# Substitutions in an antibody Fv against an archaeal phosphomevalonate dehydratase

Target, phosphomevalonate dehydratase: MKAYRIYKAKTLSFIKGVITGSLMVSNEPISFYGDIDVNSGVVVNKRHDLYGRSLKDKVLLIPHSRGSTVGPYILYSLSKRGLAPKAILSCETDTLLAVGCIISDIWYVHDVPRDLLNKRYDGITVKLTADNGTVILEVHNLKGDIF

Starting Fv, with each chain numbered sequentially: VH: EVQLVQSGAEVKKPGASVKVSCKASGYTFTDYFIYWVRQAPGQGLEWIGEIYPDNDLTNFNEKFKSRATLTVDTSTSTAYLELSSLRSEDTAVYYCAREDVTTYWGQGTLVTVSS VL: DIQMTQSPSSLSASVGDRVTITCKASQNVDLLLAWFQQKPGKAPKGLIRSGFSLESGVPSRFSGSGSGTDFTLTISSLQPEDFATYYCQQHYGSSRTFGQGTKVEIK

A model of the two together, with the target as the first chain:
């Protein structure tokens, strides 16, 4: 599969490797405590643009998280149930989200370019390569694609 | 800047109810939980419960679950705590707070319950 | 229900002293513990989130350590404005629990 577009973002210096997954895009911030059912991994807030969708194994892209100090616990619980996303990509840096990702073995990626925060990328295959605090995001949609 | 401004002090008789308001400004009200804490005179902090304004999700300390009601009005960015069947031991300062990386607190509301 | 026990309940100290306050959770809370400062007649003020940074405007003499069940707040050199009551709070589960508080008084 050939990369369509390349984006750069940041991560924690100790994150290294490659993951591939389906991009799940939300234009709205997410509260892992308020919006997610921990037993199913599904967005249960009817007012959220991801309502009814599962976070399991997705590469989740959000503008930022909605605040709650319980959020890290929910991410940890999702991970233990096998319902967590592979990575959480945020346009902004968020300390509580970072803690939640670290304790949950989820890749935390921040400073993601807002150009990628667009519903037309929803469901597109992405490849994330992390090394030395940098993430290269390769968007894989080869033809008939995004203008 | 984030601000939480609470309603004024109240004096109540045992068996009555009280409703304390908490008006938020300086941020997107529906993005963050509001939680409520009380402090009886000379005592420590006691968590009452919380509400998520975007969908009214609530969670309570079991001690208060049967007597406390949390609501929000998103059109005025205001959260409310109602505590029913008041007793003298409910005399306390009641605080609202916005839960985030940095916690912002209201100024407190003294509720006095006396016969 | 996760219970939080602080030690000591109170202490007397002088300006310049190193002060250590402990907080013990009844079960594992990972890094999910916060510390608050409260002065008489004032709302609490957040100091520390577990495993990360001081809240904005909090002096570097405050530090937090620990994980799991045992946590410590340290004030490396006590200042006059640090005489207050300190509370830990767990935010691991869907309920929140404060410790009973530690009053730091001037000797």
């Amino acid at each position: 599969m050939k990369a369509y577009r390349i984006y750069k973002a940041k991560t924690l210096s100790f994150i290294k490797g490659v993951i591939t997954g389906s991009l799940m895009v939300s234009n709205e911030p997410i509260s892992f405590y308020g919006d997610i059912d921990v037993n199913s991994g599904v967005v249960v807030n009817k007012r959220h643009d991801l309502y009814g969708r599962s976070l399991k194994d997705k590469v989740l892209l959000i503008p930022h998280s909605r605040g709650s100090t319980v959020g890290p616990y929910i991410l940890y619980s999702l991970s233990k149930r096998g319902l967590a996303p592979k990575a959480i990509l945020s346009c902004e840096t968020d300390t509580l989200l970072a803690v939640g990702c670290i304790i949950s073995d989820i890749w935390y990626v921040h400073d993601v370019p807002r150009d990628l925060l667009n519903k037309r990328y929803d469901g597109i295959t992405v490849k994330l390569t992390a090394d030395n605090g940098t993430v290269i995001l390769e968007v894989h949609n080869l033809k008939g694609d995004i203008f | 800047e984030v601000q939480l401004v609470q309603s004024g002090a109240e004096v109540k008789k045992p068996g009555a109810s009280v409703k304390v308001s908490c008006k938020a400004s300086g941020y997107t009200f529906t993005d963050y939980f509001i939680y409520w804490v009380r402090q009886a005179p000379g005592q420590g902090l006691e968590w009452i419960g919380e509400i998520y304004p975007d969908n009214d999700l609530t969670n309570f300390n079991e001690k208060f679950k049967s007597r406390a009601t949390l609501t929000v009005d998103t059109s005025t960015s205001t959260a409310y705590l109602e505590l029913s069947s008041l007793r003298s031991e409910d005399t306390a300062v009641y605080y609202c707070a916005r839960e985030d990386v940095t916690t912002y607190w209201g100024q407190g509301t003294l509720v006095t319950v006396s016969s | 229900d996760i219970q939080m026990t602080q030690s000591p309940s109170s202490l007397s100290a002088s300006v310049g002293d190193r002060v250590t306050i402990t907080c013990k959770a009844s079960q594992n809370v990972d890094l999910l513990l916060a510390w608050f400062q409260q002065k008489p007649g004032k709302a609490p003020k957040g100091l520390i989130r577990s495993g990360f940074s001081l809240e904005s405007g909090v002096p570097s003499r405050f530090s937090g350590s620990g994980s799991g069940t045992d946590f410590t707040l340290t004030i490396s050199s006590l200042q006059p404005e640090d005489f207050a009551t300190y509370y830990c709070q767990q935010h691991y589960g869907s309920s929140r629990t404060f410790g009973q508080g530690t009053k730091v008084e001037i000797k």

All structures and effects on binding described here were computed from predictions of the interface, and none was measured.

## Round 1: VL L31F

L31, in CDR-L1, had no assignable contacts because the starting Fv could not be placed reliably on the target. With phenylalanine there, the design ranked lower. Its placement remained uncertain, leaving no structural explanation.

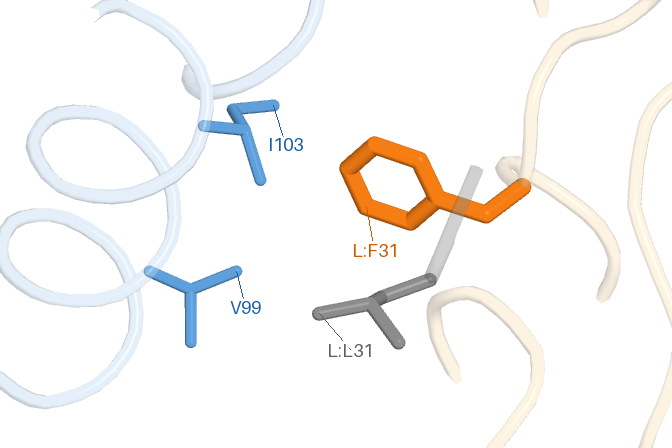
VL L31F near target V99 and I103, with the old side chain gray, the new one orange and target residues blue. Throughout, dashed lines are the polar contacts of just the one model drawn; the text follows the consensus of the predictions, so the two can differ.

## Round 2: VH D54G/VL V29I/VL F52G

These substitutions fell in CDR-H2, CDR-L1 and CDR-L2, respectively, where no partners were established. The variant was predicted to bind worse than the starting incumbent. No dependable binding mode emerged, and the individual effects could not be separated.

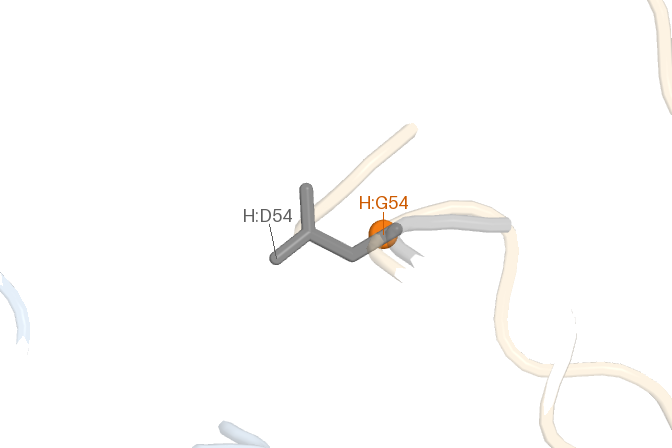
VH D54G, with the old binder laid onto the new pose and no target residue close enough to draw.

## Round 3: VH T30V/N59Y/E99Q

Each heavy-chain CDR received a substitution, again at residues without known contacts. The combination scored below the incumbent. Docking was still ambiguous, so the starting Fv was retained with no clue to the cause.

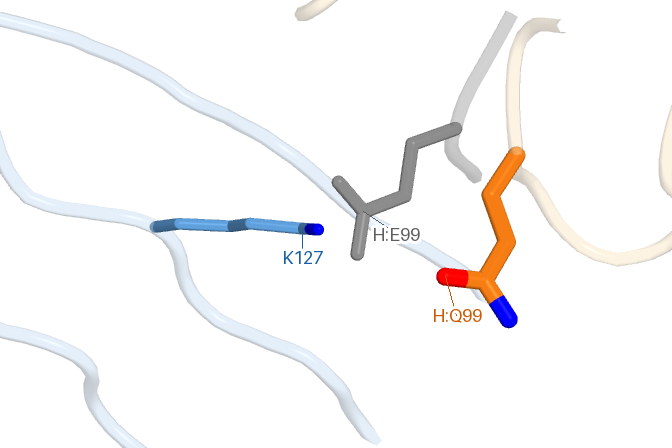
VH E99Q near target K127, with the old binder laid onto the new pose.

## Round 4: VH L57F/VL L31M/VL R49G

VH L57 in CDR-H2, VL L31 in CDR-L1 and VL R49 in the framework had no defined partners. Replacing them together was predicted to give far tighter binding, and this variant became the incumbent.

The Fv now adopted a credible pose. VH F57 packed against target Y33, VL M31 grazed target V99, I102 and I103, and VL G49 made no persistent contact. An aromatic partner for Y33, a flexible side chain beside the nonpolar helix, or removal of a bulky charge could each have helped, but none was tested alone.

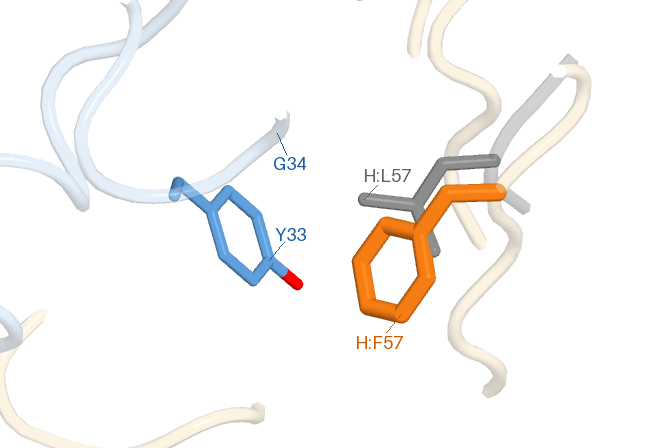
VH L57F beside target Y33 and G34.

## Round 5: VH E99L

E99, in CDR-H3, hydrogen-bonded to target T69 and packed against it. Leucine was expected to reduce affinity sharply. The pose became unreliable, suggesting that this particular incumbent depended on the polar contact, which a leucine side chain cannot make.

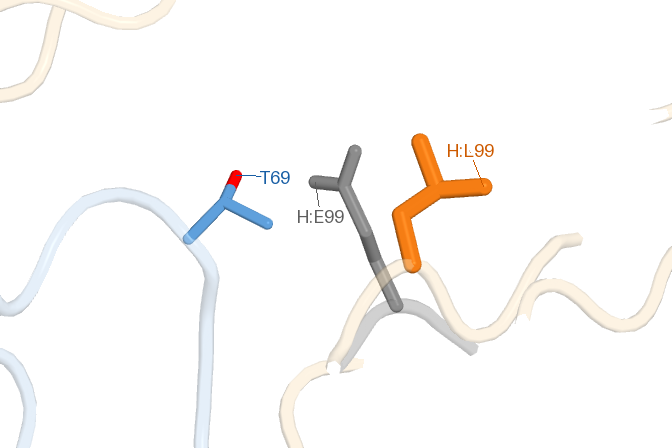
VH E99L beside target T69, with the variant laid onto the earlier design's pose.

## Round 6: VH Y52K/VH N55L/VL L32I

In CDR-H2, Y52 lay against target S31, G34 and D35 and hydrogen-bonded to D35 and R66, while N55 bonded to the target G34 backbone. VL L32, in CDR-L1, rested on target P72, Y73 and I103.

The variant ranked far lower and lost its defined placement. Removing a ring, removing an amide or reshaping a hydrophobic contact might each have contributed.

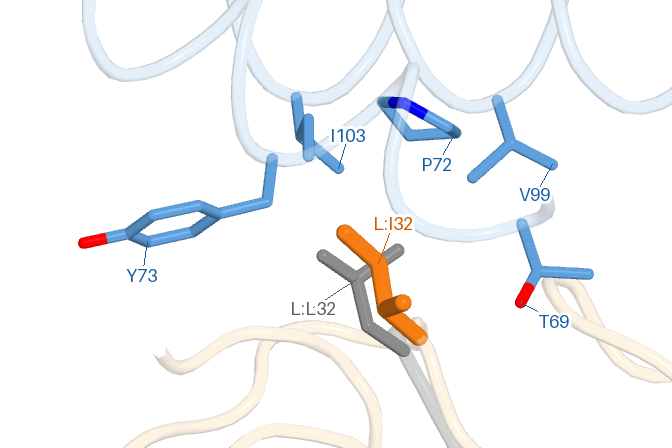
VL L32I among target T69, P72, Y73, V99 and I103, with the variant laid onto the earlier design's pose.

## Round 7: VL D30I

D30, in CDR-L1, only brushed target Y76 and I103. The isoleucine variant was predicted to bind better and was carried forward.

I30 packed against both helical residues, whose largely nonpolar surface probably suited a hydrocarbon better than a carboxylate. The gain came despite VH Y32 losing contact with target R66, and VL S50 with target V99.

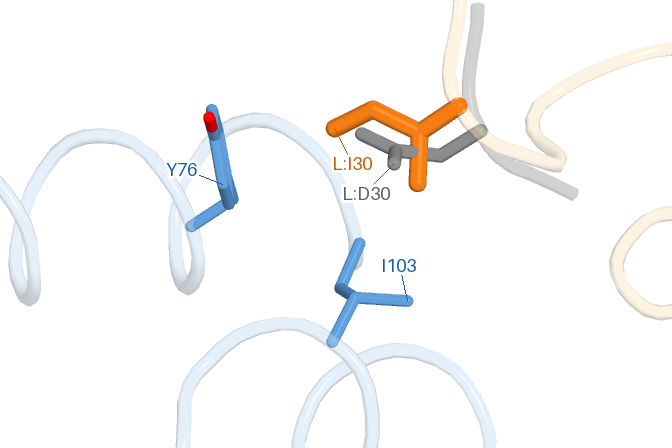
VL D30I beside target Y76 and I103.

## Round 8: VL L32I

In the new incumbent, L32 sat against target Y73 and I103. Isoleucine, now introduced alone, was predicted to bind much more weakly.

The Fv could no longer be positioned with confidence. Because these side chains are isomers, shape was the likely problem: branching nearer the backbone may have spoiled the fit. This substitution could also have sufficed to cause the decline in round 6.

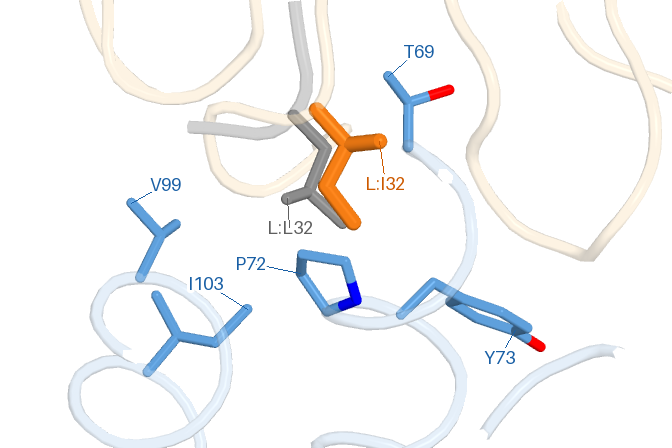
VL L32I among target T69, P72, Y73, V99 and I103.

## Round 9: VL H91Y

H91, in CDR-L3, packed against target T69. The tyrosine variant scored far below the incumbent.

Y91 kept that contact, and VH E99 even gained packing with target S68 and a hydrogen bond to the T69 backbone. The contacts did not explain the result, although the larger ring may have been hard to accommodate.

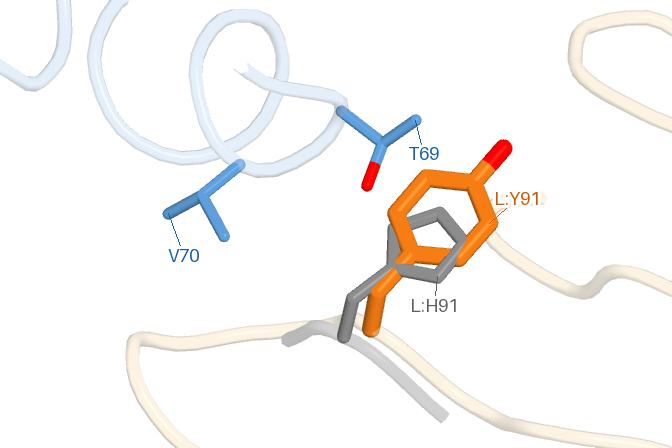
VL H91Y beside target T69 and V70.

## Round 10: VH N59Y

N59, in CDR-H2, formed a hydrogen bond with target Y33. A large drop in affinity was predicted for tyrosine.

Y59 made only glancing contact with Y33, and the backbone hydrogen bond between VH D31 and target G67 disappeared. The bulky ring apparently could not reproduce the short amide's geometry and may have shifted the heavy chain.

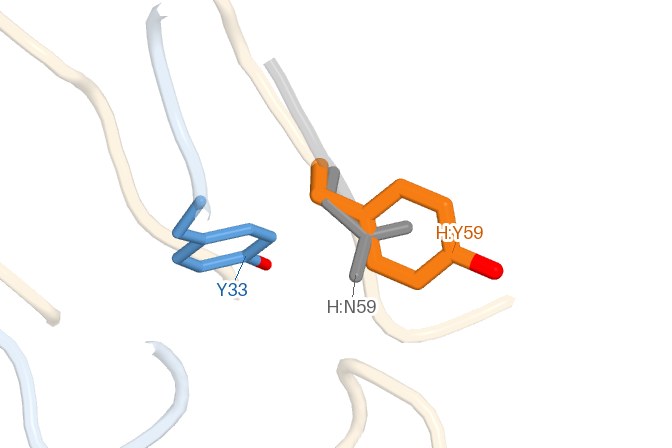
VH N59Y beside target Y33.

## Round 11: VH E99L

E99 still packed against and hydrogen-bonded to target T69, but the incumbent now carried VL I30. Here leucine was expected to enhance affinity greatly, and the variant became the incumbent.

L99 formed a backbone-to-backbone hydrogen bond with T69. VH Y35 gained packing and a hydrogen bond with target S68, and VH Y32 regained contact with R66, while VL R96 lost its bonds to S68 and T69.

Only VL D30I distinguished this variant from that of round 5. Firmer light-chain packing may have held the Fv in place, allowing the heavy chain to settle differently without the glutamate.

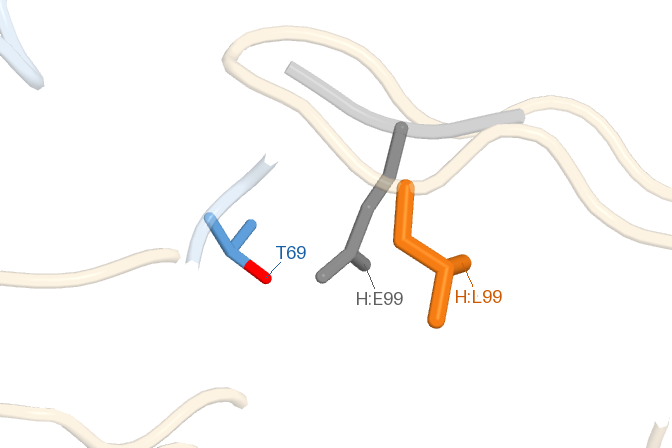
VH E99L beside target T69.

## Round 12: VH Y32L

Y32, in CDR-H1, lay against target R66 and G67. With leucine, the design was predicted to bind more weakly.

L32 touched the same residues, but VH D100 lost its hydrogen bond to the target S68 backbone. A flat ring may have supported this arrangement better than a branched side chain.

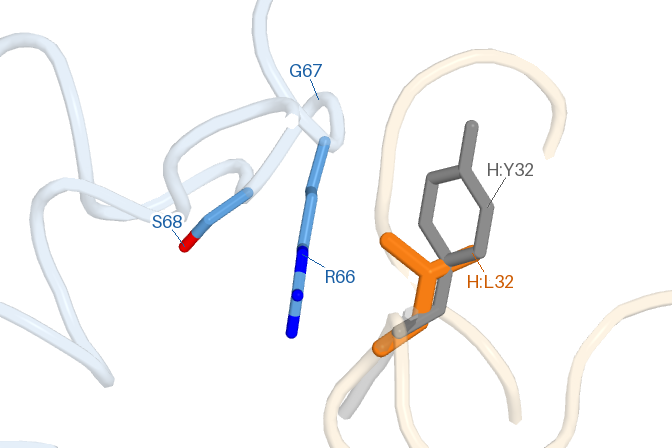
VH Y32L beside target R66, G67 and S68.

## Round 13: VH Y52F

Y52 packed against target S31, G34 and D35, with hydrogen bonds to D35 and R66. Phenylalanine ranked about the same, and the incumbent was kept.

F52 lay against S31, G34 and R66 without those bonds, and VH Y32 lost contact with R66. The hydroxyl therefore seemed dispensable when the ring remained.

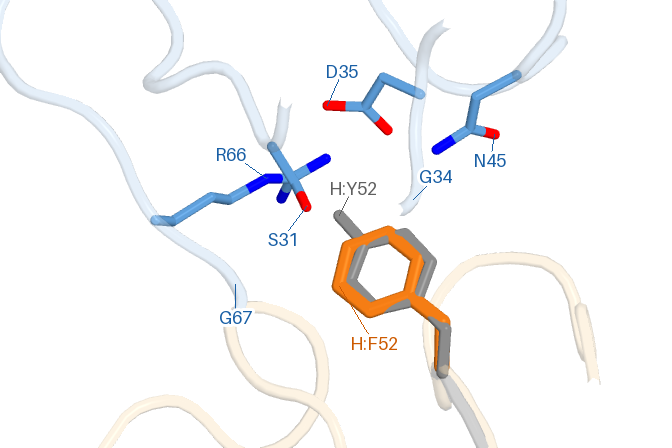
VH Y52F among target S31, G34, D35, N45, R66 and G67.

## Round 14: VH D100E

D100, in CDR-H3, packed against target S68 and hydrogen-bonded to its backbone. Glutamate was predicted to bind far worse.

E100 contacted target G67 instead. VH D31 and F33 lost their backbone hydrogen bonds with G67, and VH Y32 lost its packing there. With charge unchanged, the extra methylene probably pushed the target loop out of register with CDR-H1.

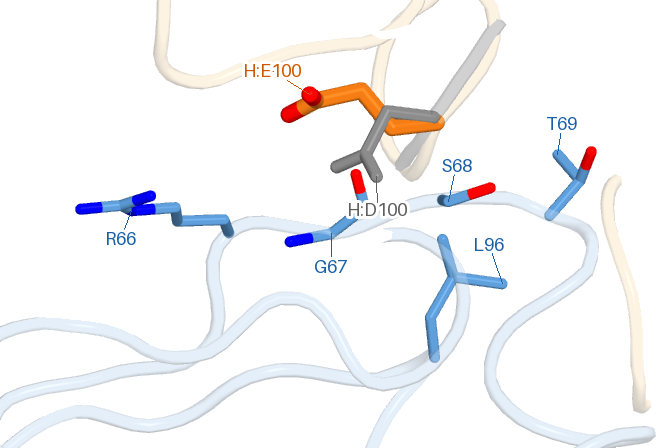
VH D100E near target R66, G67, S68, T69 and L96.

## Round 15: VL G51V

G51, in CDR-L2, lightly touched target V99. The valine variant scored below the incumbent.

V51 found no lasting partner. Elsewhere, VL H91 gained a hydrogen bond to the target T69 backbone, and VH N55 lost its packing against target N45. Valine may have restricted a loop conformation available to glycine without adding useful contact.

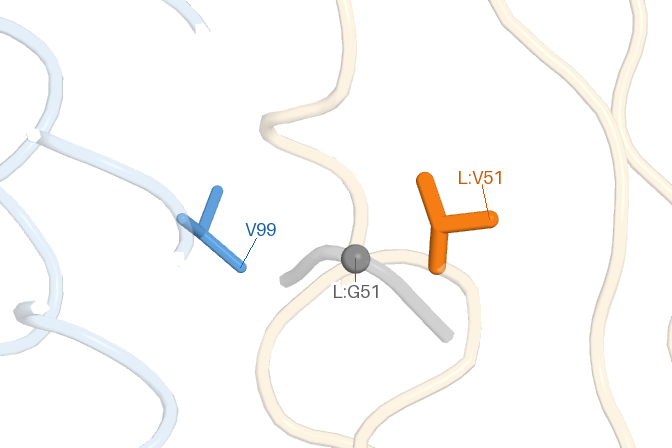
VL G51V near target V99.

## Round 16: VL I30D/H91Q/Y92F

I30 packed against target Y76 and I103. In CDR-L3, H91 rested on target T69, and Y92 on Y73 and Y76. The combination was expected to reduce affinity substantially.

No trustworthy pose remained. Restoring D30 alongside VH L99 recreated the pairing from round 5, a plausible cause, though the CDR-L3 substitutions could also have contributed.

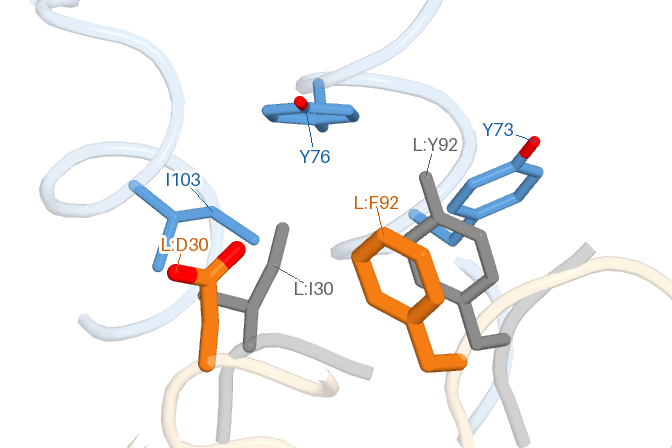
VL Y92F and I30D beside target Y73, Y76 and I103.

## The final design

The best design came from round 11 and carried VH L57F/E99L and VL D30I/L31M/R49G. It ranked far above the start, with a confidently predicted interface.

Final Fv: VH: EVQLVQSGAEVKKPGASVKVSCKASGYTFTDYFIYWVRQAPGQGLEWIGEIYPDNDFTNFNEKFKSRATLTVDTSTSTAYLELSSLRSEDTAVYYCARLDVTTYWGQGTLVTVSS VL: DIQMTQSPSSLSASVGDRVTITCKASQNVIMLLAWFQQKPGKAPKGLIGSGFSLESGVPSRFSGSGSGTDFTLTISSLQPEDFATYYCQQHYGSSRTFGQGTKVEIK

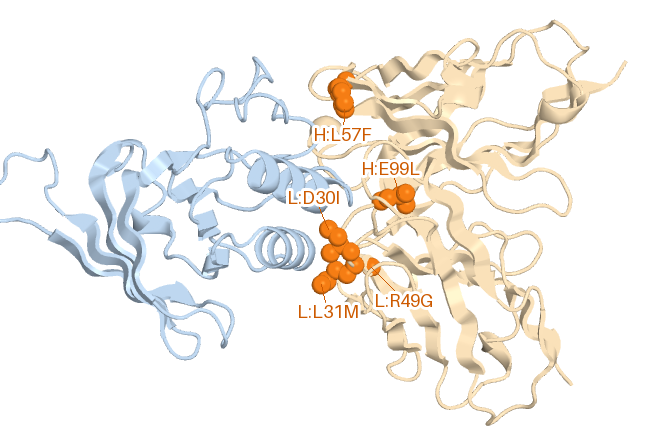
The final complex, with the target pale blue, the binder pale orange and side chains differing from the start as orange spheres.

## What the predictions favored against this target

The target's helical surface at P72, Y73, Y76, V99 and I103 favored well-fitted hydrophobic partners: isoleucine at VL 30 and leucine at VL 32, accompanied by M31 and Y92. Aspartate at VL 30, isoleucine at VL 32 and valine in place of VL G51 were disfavored.

The target loop from R66 to T69 favored precise backbone pairing. VH D31 and F33 bonded to G67, D100 to S68 and L99 to T69, while VH D31 and D54 formed salt bridges with R66. The predictions preferred the short aspartate at VH 100, tyrosine over leucine at VH 32, and histidine over tyrosine at VL 91. Leucine at VH 99 was favored only with VL I30 present.

Around target Y33 and G34, the preferred design combined aromatic packing from VH F33, Y52 and F57 with hydrogen bonds from VH E50, N55 and N59 and VL R96. Either tyrosine or phenylalanine served at VH 52, whereas VH 59 favored the small amide over tyrosine. Overall, the predictions favored nonpolar packing on the helices and closely fitted polar contacts on the loops, where even slightly longer side chains could be costly.